The target is a DUF551 domain-containing protein from the Klebsiella/Raoultella group.

Target sequence: MSLPISNKALRELHKDTEYMLGLRGPAIDKEWWERVHSVVVELQERRKADSEPVMSFYRDGIEAAAKWLDQQREAYDSEHGWSDPDTGMFEFGNDAQRDYSSTLEELAEGIRALHPNAGNSPVIPDTWIPVSERMPEDEQEVLTINRMGHRFVSFFDKHSGLFFDWLDAPVACNIEHVLVTHWMPLPAAPQEVKP

Starting minibinder: PSKEEMDRILDEMVKINLPKIKRKIGEYAKSPEDAEELIELAALHETTHAIYWFKKKGFNLTKEDEEKILEAFEKMKEKLKKHFQ

Modelled complex:
Amino acid sequence: MSLPISNKALRELHKDTEYMLGLRGPAIDKEWWERVHSVVVELQERRKADSEPVMSFYRDGIEAAAKWLDQQREAYDSEHGWSDPDTGMFEFGNDAQRDYSSTLEELAEGIRALHPNAGNSPVIPDTWIPVSERMPEDEQEVLTINRMGHRFVSFFDKHSGLFFDWLDAPVACNIEHVLVTHWMPLPAAPQEVKP
Amino acid sequence: PSKEEMDRILDEMVKINLPKIKRKIGEYAKSPEDAEELIELAALHETTHAIYWFKKKGFNLTKEDEEKILEAFEKMKEKLKKHFQ
């Protein structure tokens, strides 16, 4: 049995098939390259699905446990508590009942905290974003990488659809910027740490 | 900043950039078709960069000035296309 194609090689093959499909002319066997492209895309989707079910079960399990605790709290509050019609405050017959309800809430929060980004926390990408998938905001300063692996701090010009740097150079030619393939948000600046 | 100063700087931009772009396209292009695409994108990139730079330096660019800048880099593009034919 031969070794499976690496994910790096698969991404390179996908890029090559898209390049070949973009060419014009009767000499290009488009039917062959369409078949190659279909196989590459199917394999990428299959590998993505294989890795995602494990992380999905973990996240789903955490949320299911937290929701079970929320349901227990809701049932408990329905049985033992009431809304005061004058104040709108939710009341219990005693402090022990209130403490139990609060404990269920704390446990649910603790369960959700087992997963980074649990709840409604914003997700900041930790990987490169392809320019084919989405572009930055106009004049957004970003980290870019081109097809040769060169990295730059660049800004995006929405009107031209190209990346530039802010360097004040009247004669700079930056062919490397037209070959940008991916970008990501800049990391936060280092915080000053006092000795 | 005067129109004569803009014209001199623009000529210098093209004069210096043409050999740099030619060398980089020769180094980085994967095929003649790739080179042709890079030539088009480089011309757009340098036209856009020049307009940003002149405005940043306080030149009051009219529409005619921007057209002149575009024309200069379109001529550069034609020279690049001829070289990579």

All structures and binding outcomes here come from computation, not measurement.

## Variant 1

The binder receives Ile16Met + Lys57Arg. Ile16, in helix 1, rests on target Val171, and Lys57, in helix 2, forms a salt bridge with target Asp168. Predicted binding is about the same, so the starting design remains the parent. Both replacements keep those contacts, probably because each preserves the original chemistry.

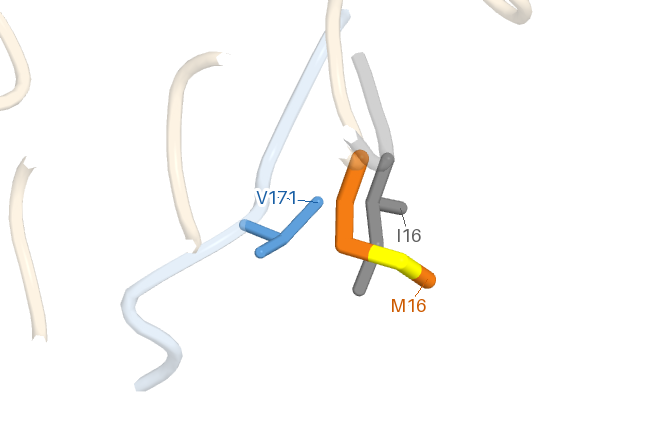
Ile16Met beside target Val171, with the old side chain gray, the new one orange and the target blue. The close-ups each come from a single predicted structure, whose polar contacts are dashed; the description keeps to bonds found in a majority of the models.

## Variant 2

Glu46Gln + Glu71Lys changes a helix 2 residue lying against target Cys173 and a helix 3 residue with no lasting target contact. The result is a better predicted binder and becomes the parent. Gln46 hydrogen-bonds to the backbone of target Ala172, while Lys71 stays off the interface. An amide can donate a hydrogen bond where a carboxylate cannot, making Gln46 the likelier contributor, though neither edit is tested alone.

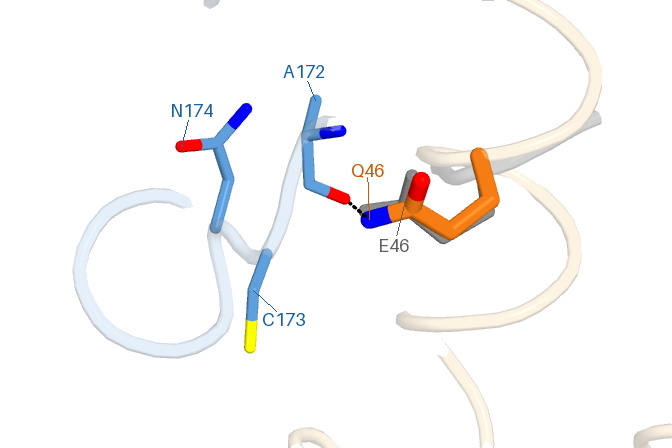
Glu46Gln with target Ala172, Cys173 and Asn174.

## Variant 3

In Asn17Leu + Lys22Ser + Arg23Lys + Asp34Glu, the first three edits lie in helix 1. Binder Asn17 grazes target Val171, Ala172 and Cys173, positions 22 and 23 have no regular partner, and Asp34 in helix 2 pairs with target Arg147. This is a better predicted binder, and all four edits carry forward. Leu17 packs against Val171, Glu34 keeps the salt bridge, and binder His45 gains contacts with target Asn174 and His177. Hydrophobic cover and a longer acid may both help.

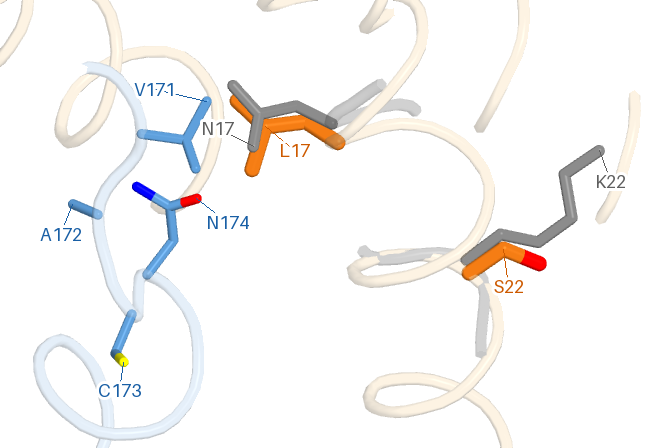
Asn17Leu and Lys22Ser with target Val171, Ala172, Cys173 and Asn174.

## Variant 4

Leu17Gln + Ala42Leu replaces the leucine on target Val171 and a helix 2 alanine that skims target Asn174, Ile175 and Val178. The pair makes a poorer predicted binder. Gln17 still meets Val171 and Leu42 presses against the alanine's neighbors, but binder Lys24 and Ile25 lose target Glu176 and Ile175, respectively. Bulk at position 42 may push helix 1 away.

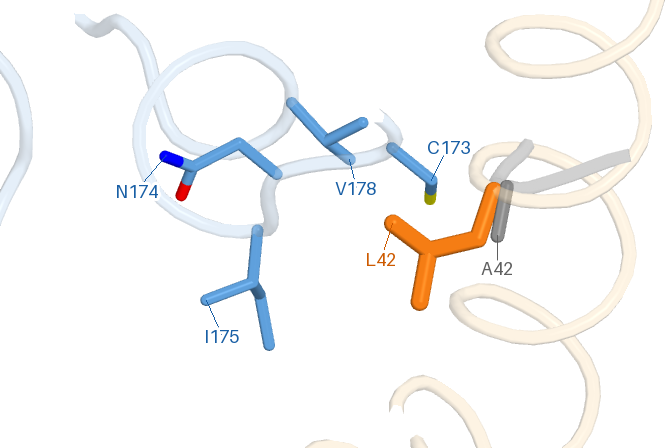
Ala42Leu near target Asn174, Ile175 and Val178, with the parent overlaid on the new pose.

## Variant 5

Leu44His + Thr48Tyr alters helix 2, where Leu44 touches target Ser160 and Leu162, and Thr48 touches target Phe164. The variant is a far poorer predicted binder. His44 retains only Leu162, Tyr48 spreads over Ser160, Leu162 and Phe164, and the binder shifts position. The patch may lack room for tyrosine, or suit a polar histidine less than leucine.

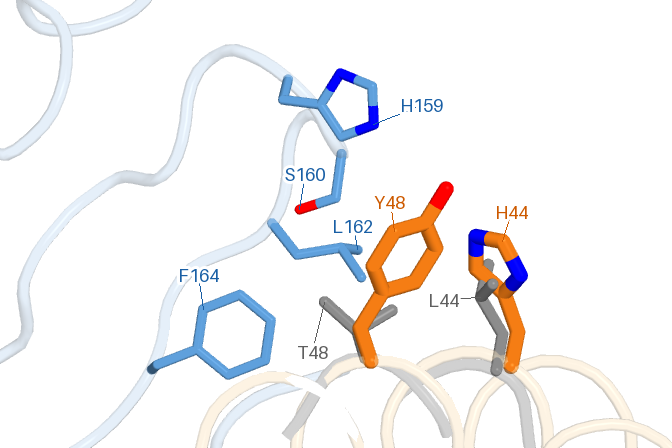
Leu44His and Thr48Tyr near target Ser160, Leu162 and Phe164, with the parent overlaid on the new pose.

## Variant 6

Next comes Leu17Ile + Tyr28Asn + Lys30Val + Tyr52Phe. In helix 1, Leu17 covers target Val171, while Tyr28 touches target Met148 and makes a backbone hydrogen bond to target Arg147. The binder's loop residue Lys30 also lies against Arg147. Tyr52, in helix 2, contacts target Phe155 and hydrogen-bonds to target Asp157.

Together the edits give a poorer predicted binder. Ile17 keeps Val171, Asn28 trades Met148 for target Leu179, and Val30 leaves the interface. Phe52 reaches target Phe164 but has no hydroxyl for Asp157. These losses may outweigh any relief of repulsion between Lys30 and Arg147.

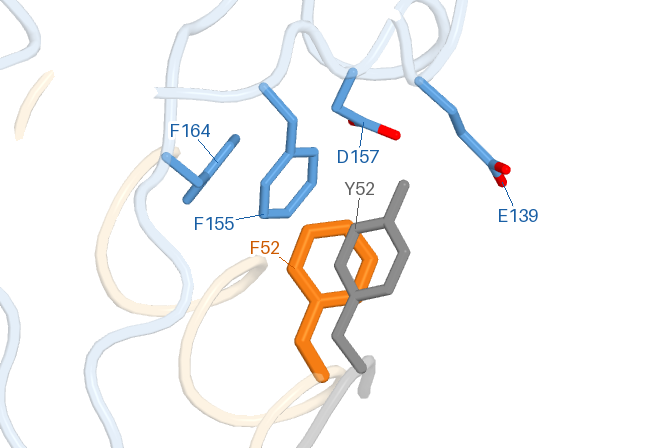
Tyr52Phe with target Glu139, Phe155, Asp157 and Phe164.

## Variant 7

Gln46Arg + Lys56Met changes helix 2. In the current parent, Gln46 hydrogen-bonds to target Asn174 and the backbone of target Pro170 and Ala172, while Lys56 only brushes target Trp166 and Asp168. A poorer predicted binder results. Arg46 keeps just the Pro170 bond, and Met56 stays marginal. Arginine is probably too long to reproduce the amide's fit against this loop.

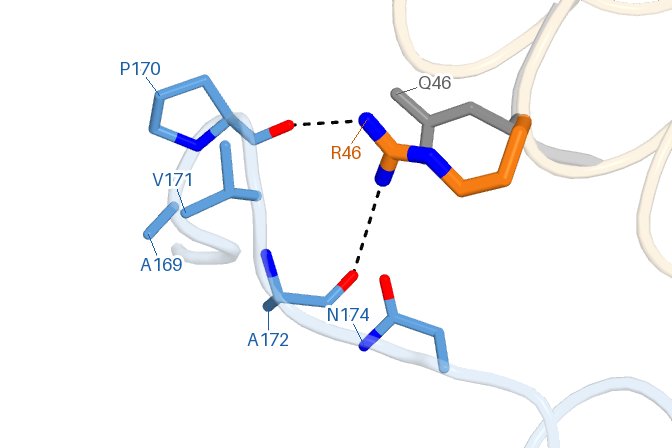
Gln46Arg near target Pro170, Ala172 and Asn174, with the parent overlaid on the new pose.

## Variant 8

Ile21Tyr + Leu44Ile replaces a helix 1 residue that scarcely reaches target Asn174 and Ile175, and the leucine on target Ser160 and Leu162. This design is a poorer predicted binder than the parent. Tyr21 settles on target Cys173 and Ile175, Ile44 loses Ser160, and binder Gln46 loses its bonds to the target backbone. The large ring may disturb that polar network.

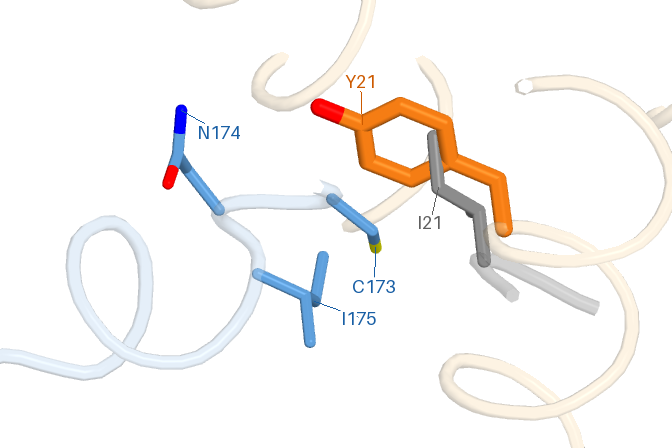
Ile21Tyr with target Cys173, Asn174 and Ile175.

## Variant 9

Tyr28Ser + Leu44Tyr shrinks the binder residue at target Arg147 and Met148 and enlarges the one at target Ser160 and Leu162. It is a far poorer predicted binder. No reliable binding arrangement emerges, so contacts cannot explain the result or assign it to either edit.

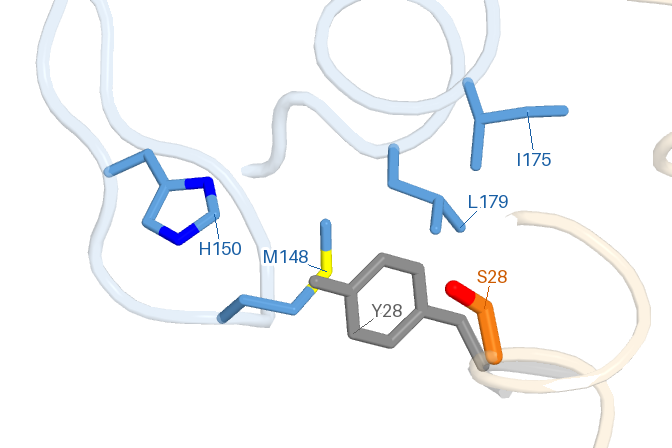
Tyr28Ser near target Met148, His150, Ile175 and Leu179, with the variant overlaid on the parent's pose.

## Variant 10

His49Ile + Trp53Lys replaces two rings in helix 2. Both hydrogen-bond to the backbone of target Ala169. His49 also lies against target Phe164, Val171 and Ala172, and Trp53 against target Ala169 and Pro170. The outcome is a much poorer predicted binder. Ile49 holds only Phe164, and Lys53 hardly reaches the target. This loop seems to favor rings that offer both a flat surface and a hydrogen bond donor.

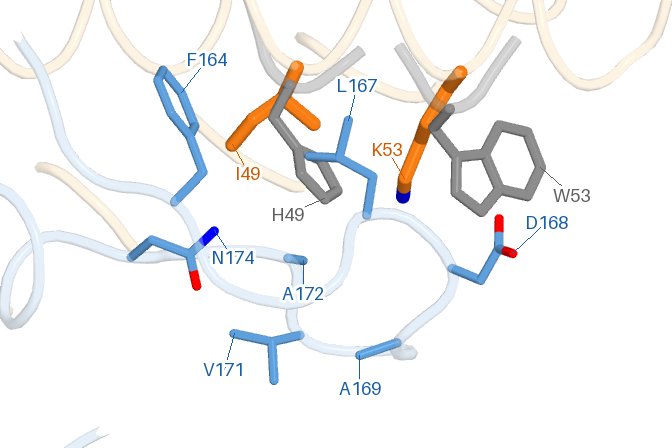
His49Ile and Trp53Lys with target Phe164, Leu167, Ala169, Val171 and Ala172.

## Variant 11

The edits are Ile21Asn + Thr48Val + His49Tyr + Tyr52Arg. Binder Ile21 grazes target Asn174 and Ile175, and binder Thr48 and His49 share target Phe164, with His49 also gripping the loop at Ala169. Binder Tyr52 meets target Phe155 and Asp157. The variant is about as good a predicted binder as the parent, which stays.

Asn21 hydrogen-bonds to Asn174, Val48 keeps Phe164, and Tyr49 preserves histidine's contacts while adding target Pro170. Arg52 forms salt bridges with target Glu139 and Asp157. The cost of stripping water from polar groups may offset the new bonds, or the edits may cancel one another.

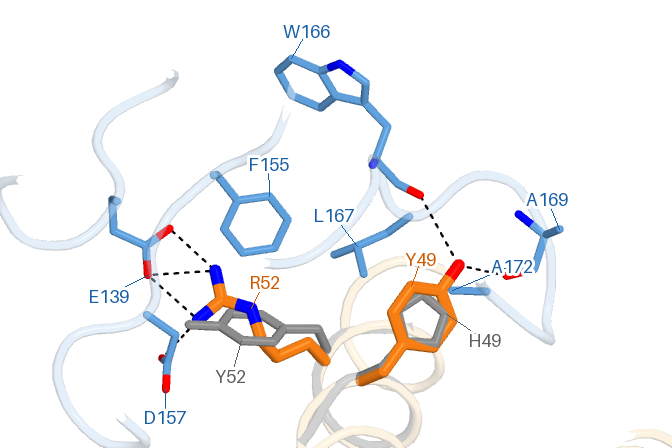
His49Tyr and Tyr52Arg near target Glu139, Phe155, Asp157 and Ala169, with the parent overlaid on the new pose.

## Variant 12

Glu34Gln + Leu41Met changes the helix 2 residues that pair with target Arg147 and rest on target Val178, respectively. This makes a far poorer predicted binder. Met41 adds target Leu179, but Gln34 has no stable partner, the binder moves, and its Tyr28 lets go of target Arg147 and Met148. The salt bridge plausibly anchors this end of the interface.

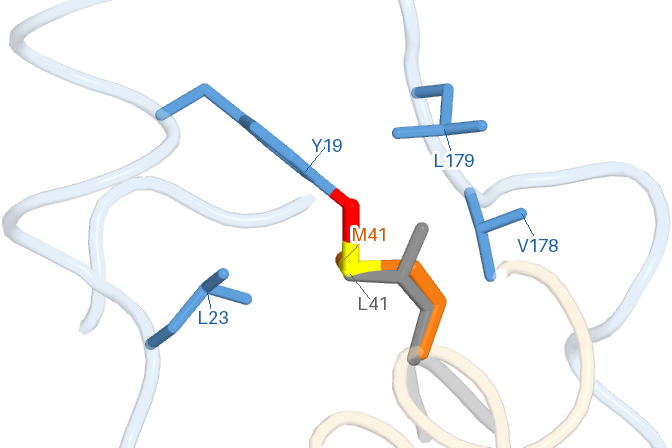
Leu41Met with target Tyr19, Leu23, Val178 and Leu179, with the parent overlaid on the new pose.

## Variant 13

Gln46Glu + Thr48Val replaces the amide bonded to target Pro170, Ala172 and Asn174, and the threonine on target Phe164. The variant is a poorer predicted binder. Val48 keeps its contact, whereas Glu46 loses the hydrogen bonds and binder His49 loses its bond to target Ala169. Since Val48 also appears in variant 11 without a net penalty, the likelier cause is an acid facing backbone carbonyls.

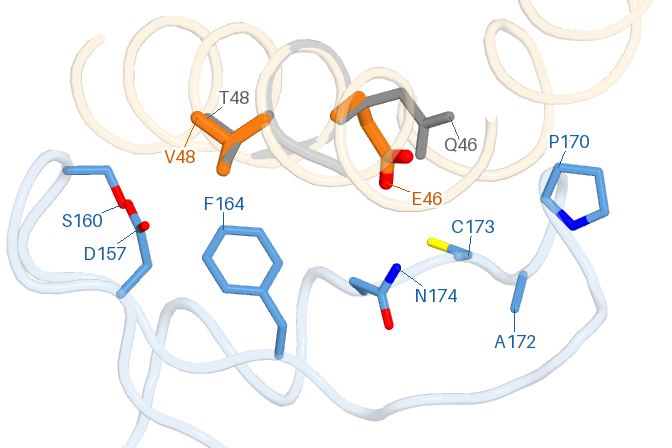
Gln46Glu and Thr48Val with target Phe164, Pro170, Ala172 and Asn174.

## Variant 14

Ala42Ser + Tyr52Arg changes the alanine skimming target Asn174, Ile175 and Val178, and the tyrosine on target Phe155 and Asp157. Predicted binding is essentially unchanged, and neither edit is kept. Ser42 hydrogen-bonds to Asn174, and Arg52 again bridges target Glu139 and Asp157. Binder Gln46 loses its bond to target Ala172, so gains and losses may balance.

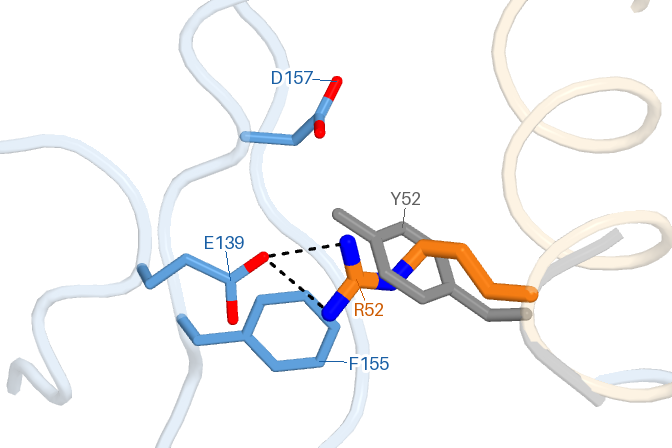
Tyr52Arg with target Glu139, Phe155 and Asp157.

## Variant 15

Leu17Phe + Glu34Arg enlarges the residue on target Val171 and reverses the charge paired with target Arg147. A far poorer predicted binder follows. Phe17 keeps Val171 and adds target Cys173, but Arg34 has no lasting contact, and binder Tyr28 loses its backbone bond to Arg147. As in variant 12, losing the acid is the likely problem, though phenylalanine's bulk could contribute.

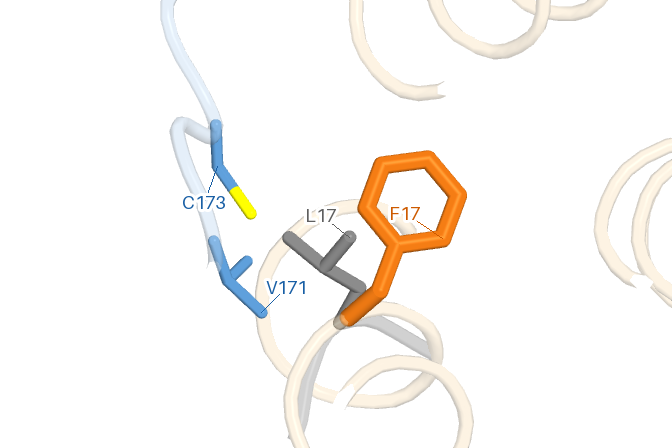
Leu17Phe near target Val171 and Cys173, with the parent overlaid on the new pose.

## Variant 16

Glu34Asp + Lys56His shortens the acid paired with target Arg147 and replaces the lysine brushing target Trp166 and Asp168. The design is a much poorer predicted binder. Asp34 keeps the salt bridge and His56 remains peripheral, so their own contacts do not explain the drop. Elsewhere, binder Gln46 and His49 loosen on the target loop from Pro170 to Ala172, perhaps because a shorter acid tugs helix 2 out of line.

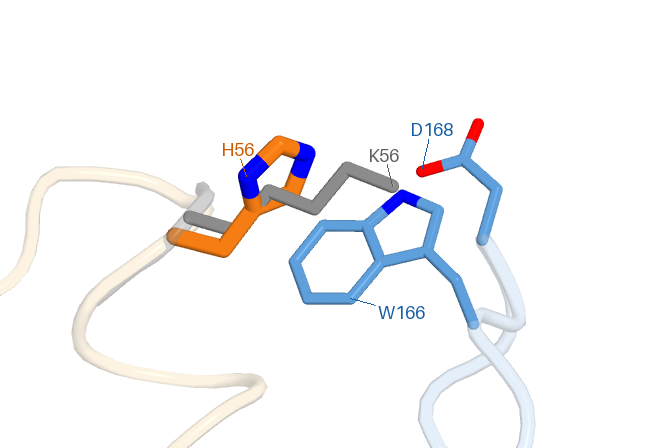
Lys56His with target Trp166 and Asp168.

## Variant 17

Tyr28Trp + Leu38Trp replaces the tyrosine at target Arg147 and Met148 and a helix 2 leucine resting on target Leu179. It yields a far poorer predicted binder. The complex cannot be modelled with confidence, leaving the new contacts unknown. Crowding by two tryptophans is one possible cause.

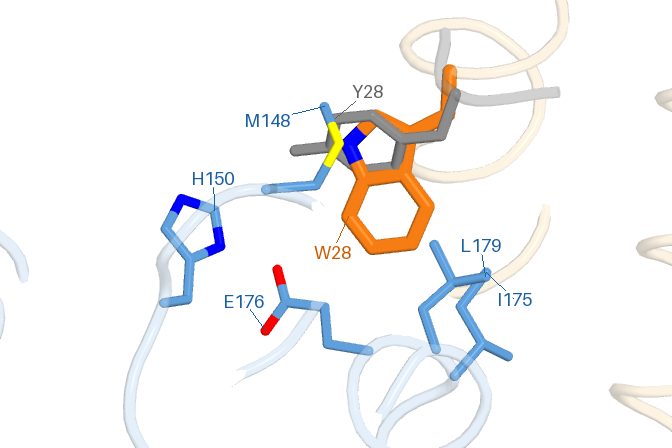
Tyr28Trp with target Met148, His150, Ile175, Glu176 and Leu179.

## Variant 18

Ile21Asn + Ala50Ser changes the isoleucine grazing target Asn174 and Ile175, and a helix 2 alanine with no consistent target contact. This is a better predicted binder, and both edits are kept. Asn21 hydrogen-bonds to Asn174, while Ser50 just reaches target Pro170. Pairing amide with amide is a plausible reason, but Asn21 also occurs in variant 11 without a net gain, so it cannot take sole credit.

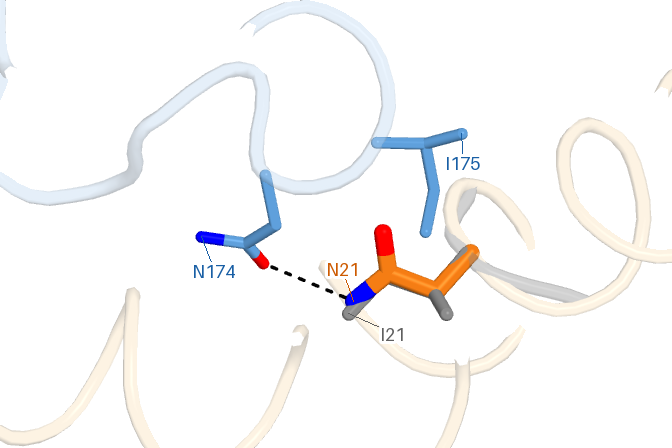
Ile21Asn with target Asn174 and Ile175.

## The final design

Variant 18 is the best design overall and a far better predicted binder than the start, with a confidently modelled interface. It carries Asn17Leu + Ile21Asn + Lys22Ser + Arg23Lys + Asp34Glu + Glu46Gln + Ala50Ser + Glu71Lys.

Final sequence: PSKEEMDRILDEMVKILLPKNSKKIGEYAKSPEEAEELIELAALHQTTHSIYWFKKKGFNLTKEDEEKILKAFEKMKEKLKKHFQ

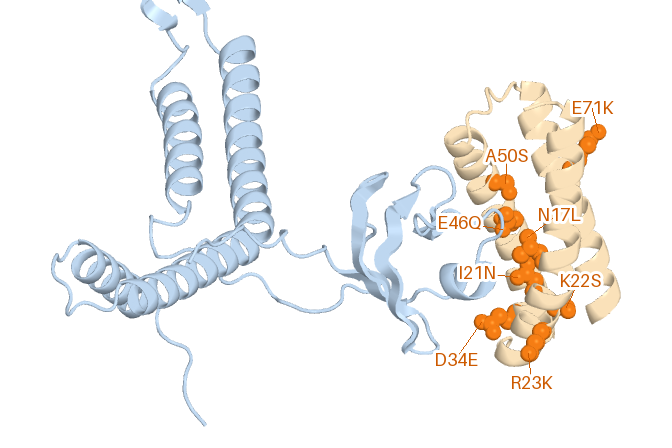
The final complex, with the target pale blue, the binder pale orange and side chains that differ from the start as orange spheres.

## What this target wants

The predictions favor a binder whose first two helices combine hydrophobic cover with well-placed hydrogen bonds. Every variant combines edits, so preferences at single positions are inferences.

Along the target stretch from Ala169 to Asn174, they favor nonpolar binder residues at 13, 16 and 17 around Val171, and neutral amides at 21 and 46. Rings that can donate hydrogen bonds suit 49 and 53. At target Arg147, they favor an acid at binder position 34, apparently glutamate over aspartate, with binder Tyr28 lying on target Met148.

The binder's leucines at 38, 41 and 44 cover target Leu179, Val178 and Leu162, and its Thr48 meets target Phe164. Binder position 52 appears to accept tyrosine or arginine, either of which can bond to target Asp157. Binder His45 is central in the model, and binder Lys24 pairs with target Glu176, but neither is tested by an edit. Lysine or arginine at binder position 57 reaches target Asp168.

The predictions disfavor designs that remove or reverse the charge at 34, put glutamate or arginine at 46, replace Tyr28 or Leu44, or strip the rings from both 49 and 53. They also disfavor those with added bulk at 21, 38, 42 or 48, even where the larger side chain touches more of the target.